User: A tryptophan sits on a strand of my target, the DUF2442 domain-containing protein from Sphingomonas, at a site that mixes aliphatic and acidic residues. What does an antibody Fv need to bind there?

Target: MLALEIIGEHEIYVWHVDGVAGRVKFEDGFFHGVFAHLKDSALFDEVDVVCGAVAWPGELDIAPDAMHDELAAHGEWILN

Starting Fv: VH: EVQLVESGGGVVQPGRSLRLSCAASGFTFSDSNMHWVRQAPGKGLEWVAVILHVNNQSYYADSVKGRFTISRDNSKSTLYLQMNNLRAEDTAVYYCARKRERKSGGGVVIRFGFEYWGQGTLVTVSS VL: QSVLTQPPSVSAAPGQKVTISCSGSSSNIGSLYVSWYQQLPGTAPKLLIYDSSKRPSGIPDRFSGSKSGTSATLGITGLQTGDEADYYCGTFDDSLDGAVFGGGTKLTVL

Model: All structures and binding effects here are computed, not measured. Binder residues carry H: or L: for the heavy or light chain, target residues have no prefix, and numbering is sequential along each chain.

That tryptophan, W15, meets CDR-H2. CDR-H3 pairs with the backbone of L4 and I6 and reaches the acidic E5, D45 and D48, while the light chain covers I7 and Y13.

User: What does H:R102K/H:I110L/L:Y33R do?

Model: H:R102 hydrogen-bonds to the D45 and V47 backbones, H:I110 pairs with L4 and I6, and L:Y33 lies along I6 through E9. Predicted binding is greatly reduced. No reliable pose emerges, so contacts cannot explain the loss.

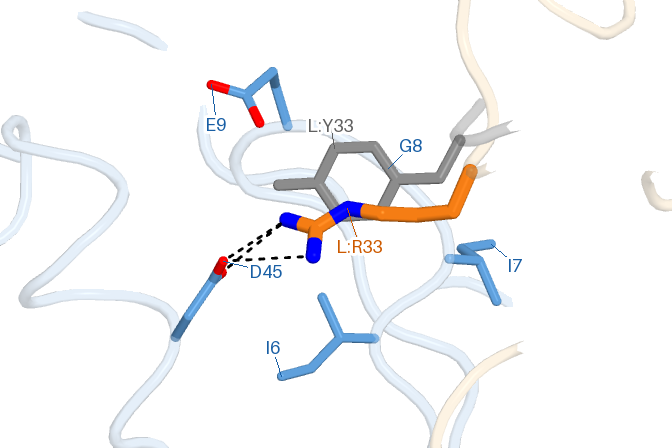
L:Y33R beside I6 through E9 and D45, with the old side chain gray, the new one orange and target residues blue. These views use one predicted model apiece and draw its polar contacts as dashes; the text goes by what most predictions agree on, which may be fewer bonds.

User: And H:H53R/H:V109L?

Model: H:H53 grazes A3, and H:V109 nestles against L4, I6 and D48. Predicted affinity decreases sharply. The arginine reaches L2, the leucine loses D48, and H:R102 loses its D45 bond. Extra bulk may displace CDR-H3, though neither swap is isolated.

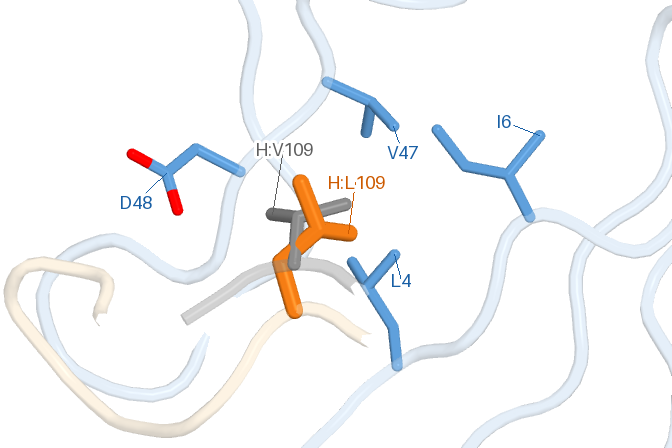
H:V109L among L4, I6, V47 and D48.

User: How about H:Q57I/L:L32G/L:D97Q?

Model: H:Q57 brushes G19, L:L32 rests on I7, and L:D97 hydrogen-bonds to Y13. This candidate is less likely to bind, by the model. L:Q97 keeps the Y13 bond and H:I57 stays peripheral, but glycine scarcely reaches I7, so lost hydrophobic cover is a plausible cause.

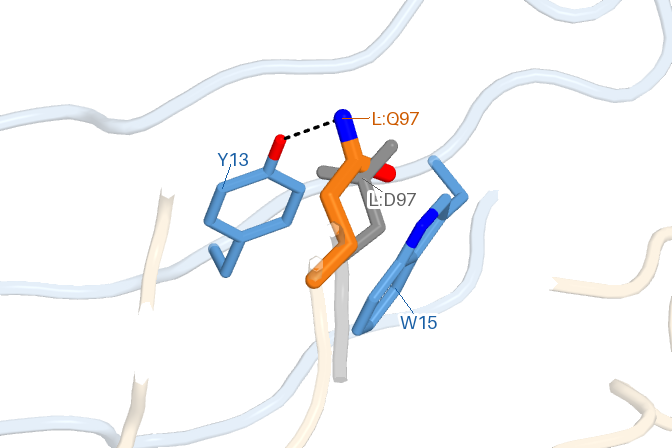
L:D97Q with Y13 and W15.

User: What happens with H:I110L/L:L32A?

Model: H:I110 lies against E5 as its backbone pairs with the strand, and L:L32 covers I7. The pair is computed to be strongly unfavorable. H:L110 keeps the pairing and adds W15, but alanine largely leaves I7, and L:D97 lets go of Y13. The light-chain losses may outweigh new backbone bonds elsewhere.

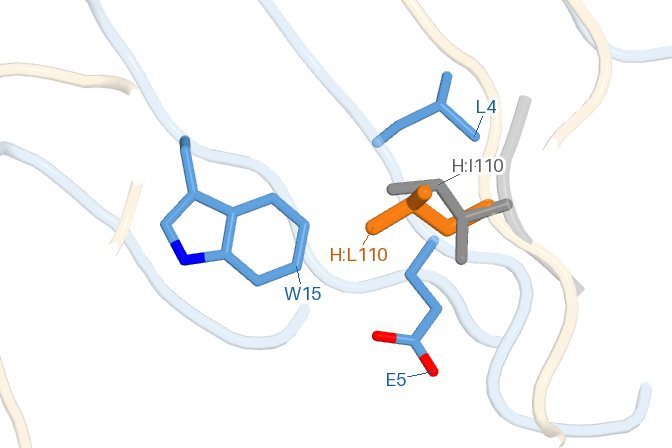
H:I110L near L4, E5 and W15.

User: What of H:R102V/H:V109H/H:R111K?

Model: H:R102 bonds to the D45 and V47 backbones, H:V109 contacts L4, I6 and D48, and H:R111 touches I6 and salt-bridges D45. Predicted binding is reduced. Lysine preserves the bridge, but valine loses contact and histidine turns toward E46 and V47. Bonds to L4 and D48 also disappear, suggesting a loosened loop.

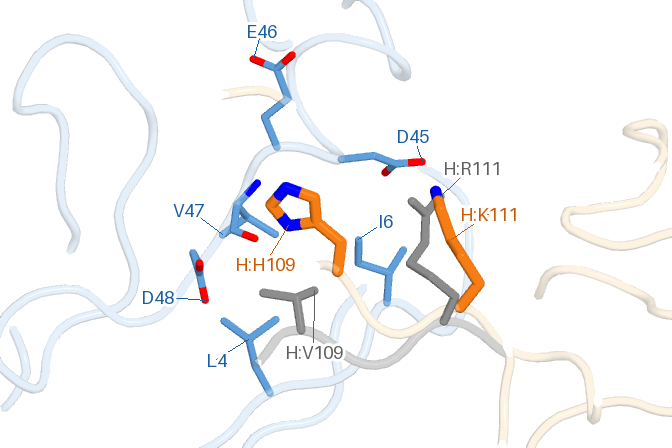
H:V109H/H:R111K with L4, I6 and D45 through D48.

User: And H:V108W/L:F92V?

Model: H:V108 skims L4, while L:F92 contacts E5, I7 and Y13. Predicted binding is about unchanged. The tryptophan hardly engages, and valine retains only I7. L:L96 settles against Y13 and R23, perhaps compensating. The starting design remains the current lead.

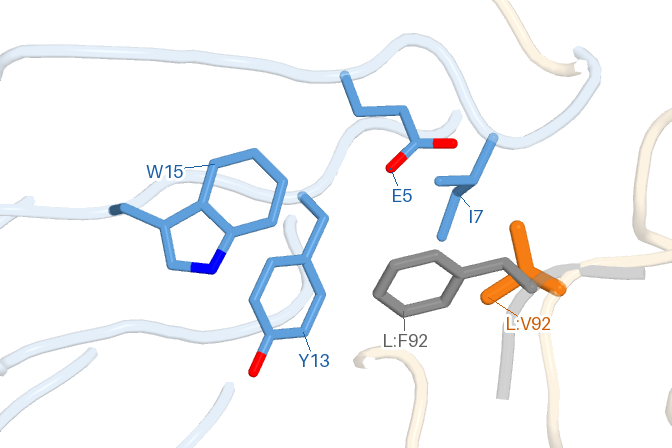
L:F92V with E5, I7, Y13 and W15.

User: What does H:L52I/H:F112R do?

Model: H:L52 rests on W15, and H:F112 only grazes E5 and I6. Predicted affinity increases, making this the current lead. Isoleucine keeps W15, H:V54 joins it there, and the arginine forms a salt bridge with E5. Trading a little-used ring for a complementary charge plausibly helps, although the CDR-H2 adjustment may matter too.

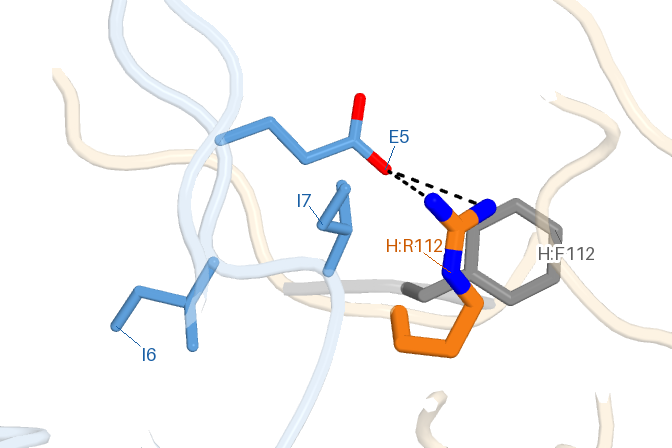
H:F112R beside E5, I6 and I7.

User: How does H:R100F/H:E101T/H:I110S fare?

Model: Neither H:R100 nor H:E101 steadily touches the target, while H:I110 pairs with L4 and I6 and contacts E5. Predicted binding is improved, and these swaps join the current lead. Serine preserves those contacts, since backbone pairing needs no large side chain, and H:R111 gains a bond to the D45 backbone. H:F100 and H:T101 remain out of contact. The contacts explain little, though the loop may sit better.

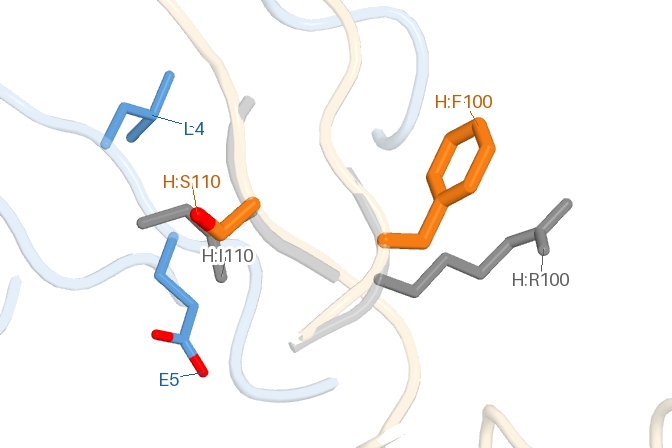
H:I110S/H:R100F with L4 and E5.

User: What about H:H53L/H:Q57S/L:Y33H?

Model: In the current lead, H:H53 rests on A3, H:Q57 brushes G19, and L:Y33 spans I6 through E9 and hydrogen-bonds to D45. These swaps are expected to reduce affinity. Leucine keeps A3 and serine is out of reach, while histidine gives up I6 and D45. That thinner coverage may be responsible, along with H:Y59 leaving W15.

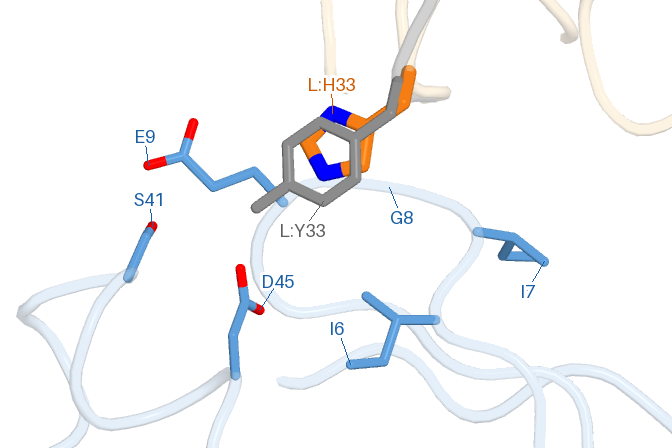
L:Y33H beside I6 through E9, S41 and D45.

User: And H:N55G/H:K99L/H:F100R?

Model: H:N55 bonds to the H16 backbone and touches V17, H:K99 salt-bridges E5, and H:F100 has no steady partner. Predicted affinity stays about level, so the current lead stands. Glycine and leucine surrender most of those contacts, and arginine adds none. However, H:Q57 takes over the H16 bond and H:N33 hydrogen-bonds to E5, which may cover the losses.

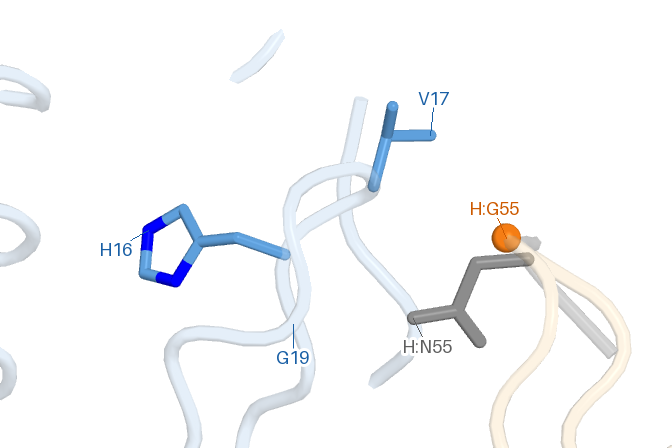
H:N55G near H16, V17 and G19.

User: What if the combination is H:N55G/L:L32A?

Model: The asparagine holds H16 and V17, and the leucine covers I7. Here predicted affinity decreases. H:Q57 again steps in at H16, but alanine only skims I7, and L:F92 loses E5 and W15. Since H:N55G also appears in a neutral candidate, suspicion falls on shortening L:L32, without proof.

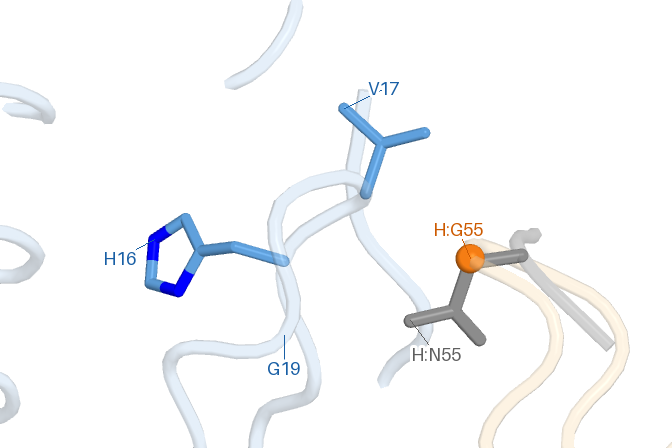
H:N55G in this candidate, with H16, V17 and G19.

User: How about H:N33R/H:S104R/L:Y33N?

Model: H:N33 grazes W15, H:S104 hydrogen-bonds to D48, and L:Y33 covers I6 through E9 and D45. By the model, this candidate is much less likely to bind. The arginines add salt bridges to E5, E46 and D48, yet asparagine abandons I6, E9 and D45, and CDR-H2 loses contacts with A3 and H16. Added charge pairs apparently cannot make up for those losses.

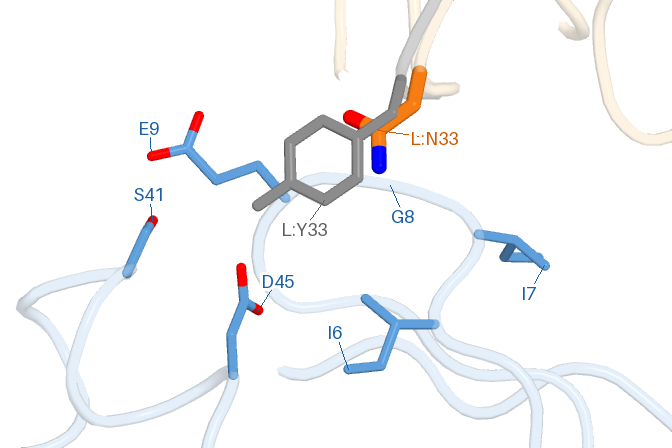
L:Y33N with I6 through E9, S41 and D45.

User: What happens with H:K103G/H:S110R?

Model: H:K103 has no stable contact, whereas H:S110 pairs with L4 and I6. Predicted binding is severely reduced. H:R110 comes away from the target, H:V109 leaves L4 and I6, and H:R102 pairs with L4 instead. The loop seems to rearrange, whether from arginine's bulk or glycine's flexibility.

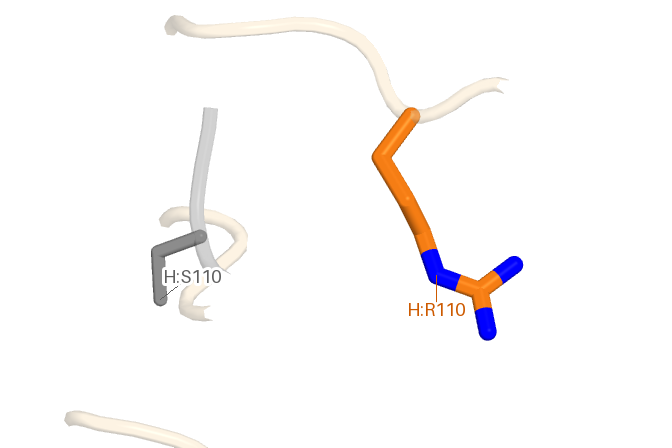
H:S110R with the old binder laid onto the new pose, and no target residue close enough to draw.

User: And H:I52W/H:V54L/H:V109W?

Model: H:I52 touches W15, H:V54 meets L2 and A3, and H:V109 fits against L4, I6 and D48. The set is computed to be highly unfavorable. H:W52 adds A21, H:L54 shifts to M1 and W15, and H:W109 hydrogen-bonds to D48 but loses I6. H:H53 and H:Y59 lose their packing, suggesting that the larger side chains crowd the interface.

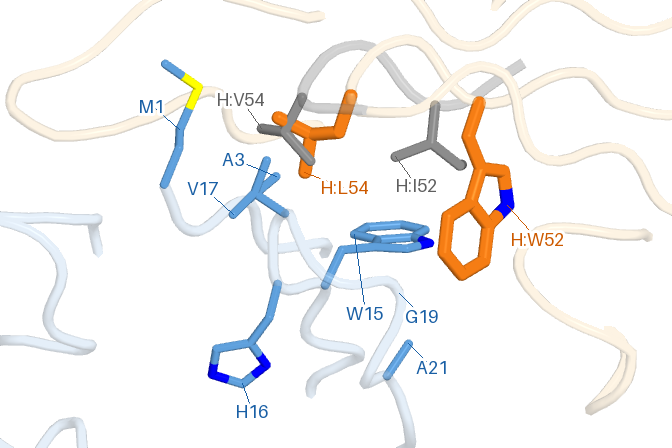
H:V54L/H:I52W near M1, A3, W15, V17 and A21.

User: What does H:S104K/L:Y33F do?

Model: H:S104 hydrogen-bonds to D48, and L:Y33 to D45 while lying along I6 through E9. Predicted binding is essentially unchanged, and the current lead stays. Both bonds vanish, but phenylalanine still covers I7 through E9 and keeps the backbone bond with I7. The large ring therefore seems to matter more than its hydroxyl.

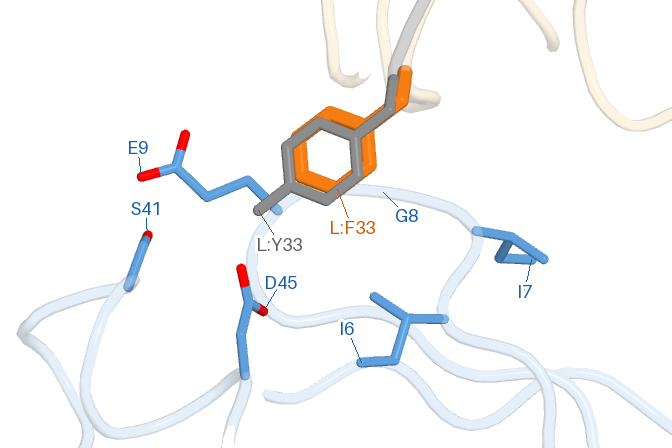
L:Y33F alongside I6 through E9, S41 and D45.

User: How does H:Y59D/H:G106E/L:F92Y fare?

Model: H:Y59 leans on W15, H:G106 brushes V49, and L:F92 contacts E5, I7, Y13 and W15. Predicted affinity decreases steeply. Glutamate gains bonds to the C51 and G52 backbones, but aspartate disengages and L:Y92 merely grazes I7. Lost aromatic packing around W15 is a likely cost, and extra negative charge may suit this acidic site poorly.

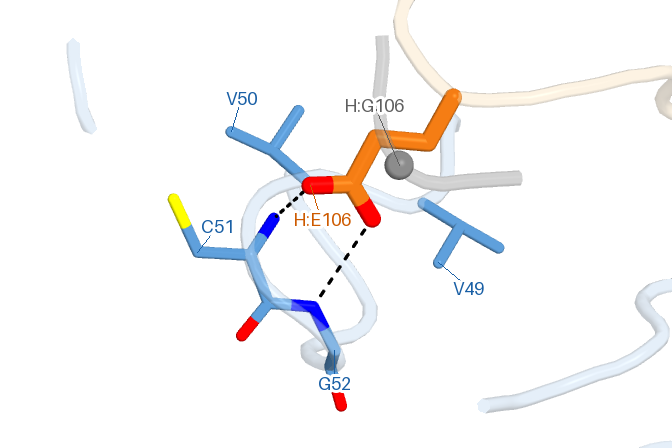
H:G106E beside V49, V50, C51 and G52.

User: What about H:S104R/L:F92G/L:D94K?

Model: H:S104 bonds to D48, L:F92 sits among E5, I7, Y13 and W15, and L:D94 salt-bridges R23. The combination is expected to reduce affinity. Arginine bridges to D48, but both light-chain positions lose contact, and H:Y59 leaves W15. Again, new charge pairs seem insufficient to replace lost packing.

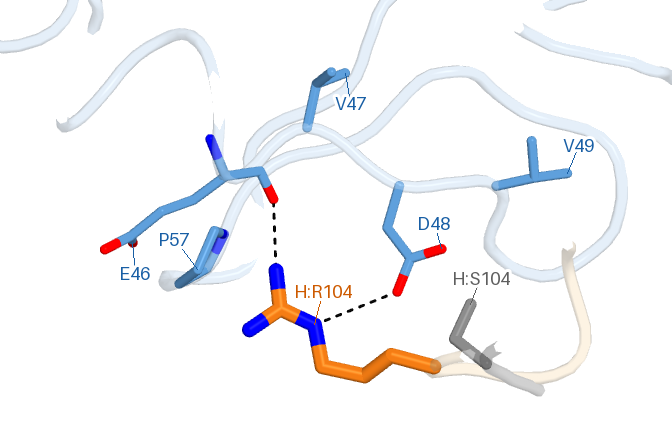
H:S104R with E46, V47, D48, V49 and P57.

User: Which design comes out best overall?

Model: It carries H:L52I/H:R100F/H:E101T/H:I110S/H:F112R with the original light chain. Its predicted binding is greatly improved over the start, and its interface is modelled with confidence.

Final Fv: VH: EVQLVESGGGVVQPGRSLRLSCAASGFTFSDSNMHWVRQAPGKGLEWVAVIIHVNNQSYYADSVKGRFTISRDNSKSTLYLQMNNLRAEDTAVYYCARKFTRKSGGGVVSRRGFEYWGQGTLVTVSS VL: QSVLTQPPSVSAAPGQKVTISCSGSSSNIGSLYVSWYQQLPGTAPKLLIYDSSKRPSGIPDRFSGSKSGTSATLGITGLQTGDEADYYCGTFDDSLDGAVFGGGTKLTVL

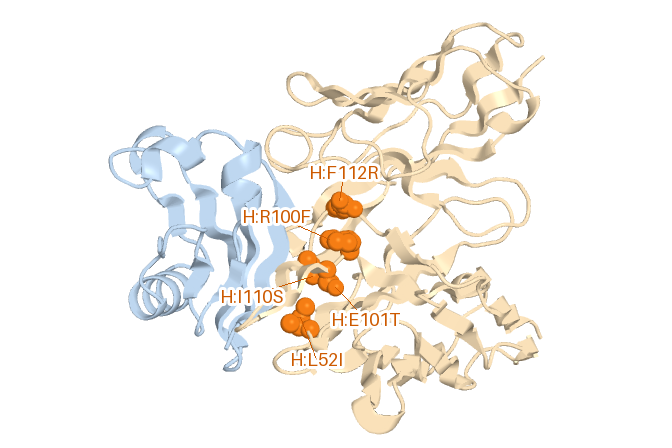
The whole final complex, with the target pale blue, the binder pale orange and side chains that differ from the start as orange spheres.

User: So what does this target want from a binder?

Model: The predictions favor a CDR-H3 that pairs its backbone with L4 and I6, using a compact valine at H:109 and serine or isoleucine at H:110. They also favor basic residues facing the acidic surface, with H:R102 and H:R111 around D45 and H:K99 at E5, though that lysine appears replaceable. H:R112 can reach E5 too, but its bridge is not a steady feature of the final design.

Hydrophobic cover completes the interface. Near I7, the predictions prefer leucine at L:32 and tyrosine or phenylalanine at L:33. Around W15, they favor H:I52, H:Y59 and L:F92, although valine at L:92 is tolerated in one candidate.

Because every candidate combines swaps, these preferences are inferences. They argue against shrinking L:L32, putting polar or charged substitutes for the ring at L:33, enlarging H:V109, placing leucine or arginine at H:110, and giving up packing around I7 and W15 in exchange for extra salt bridges.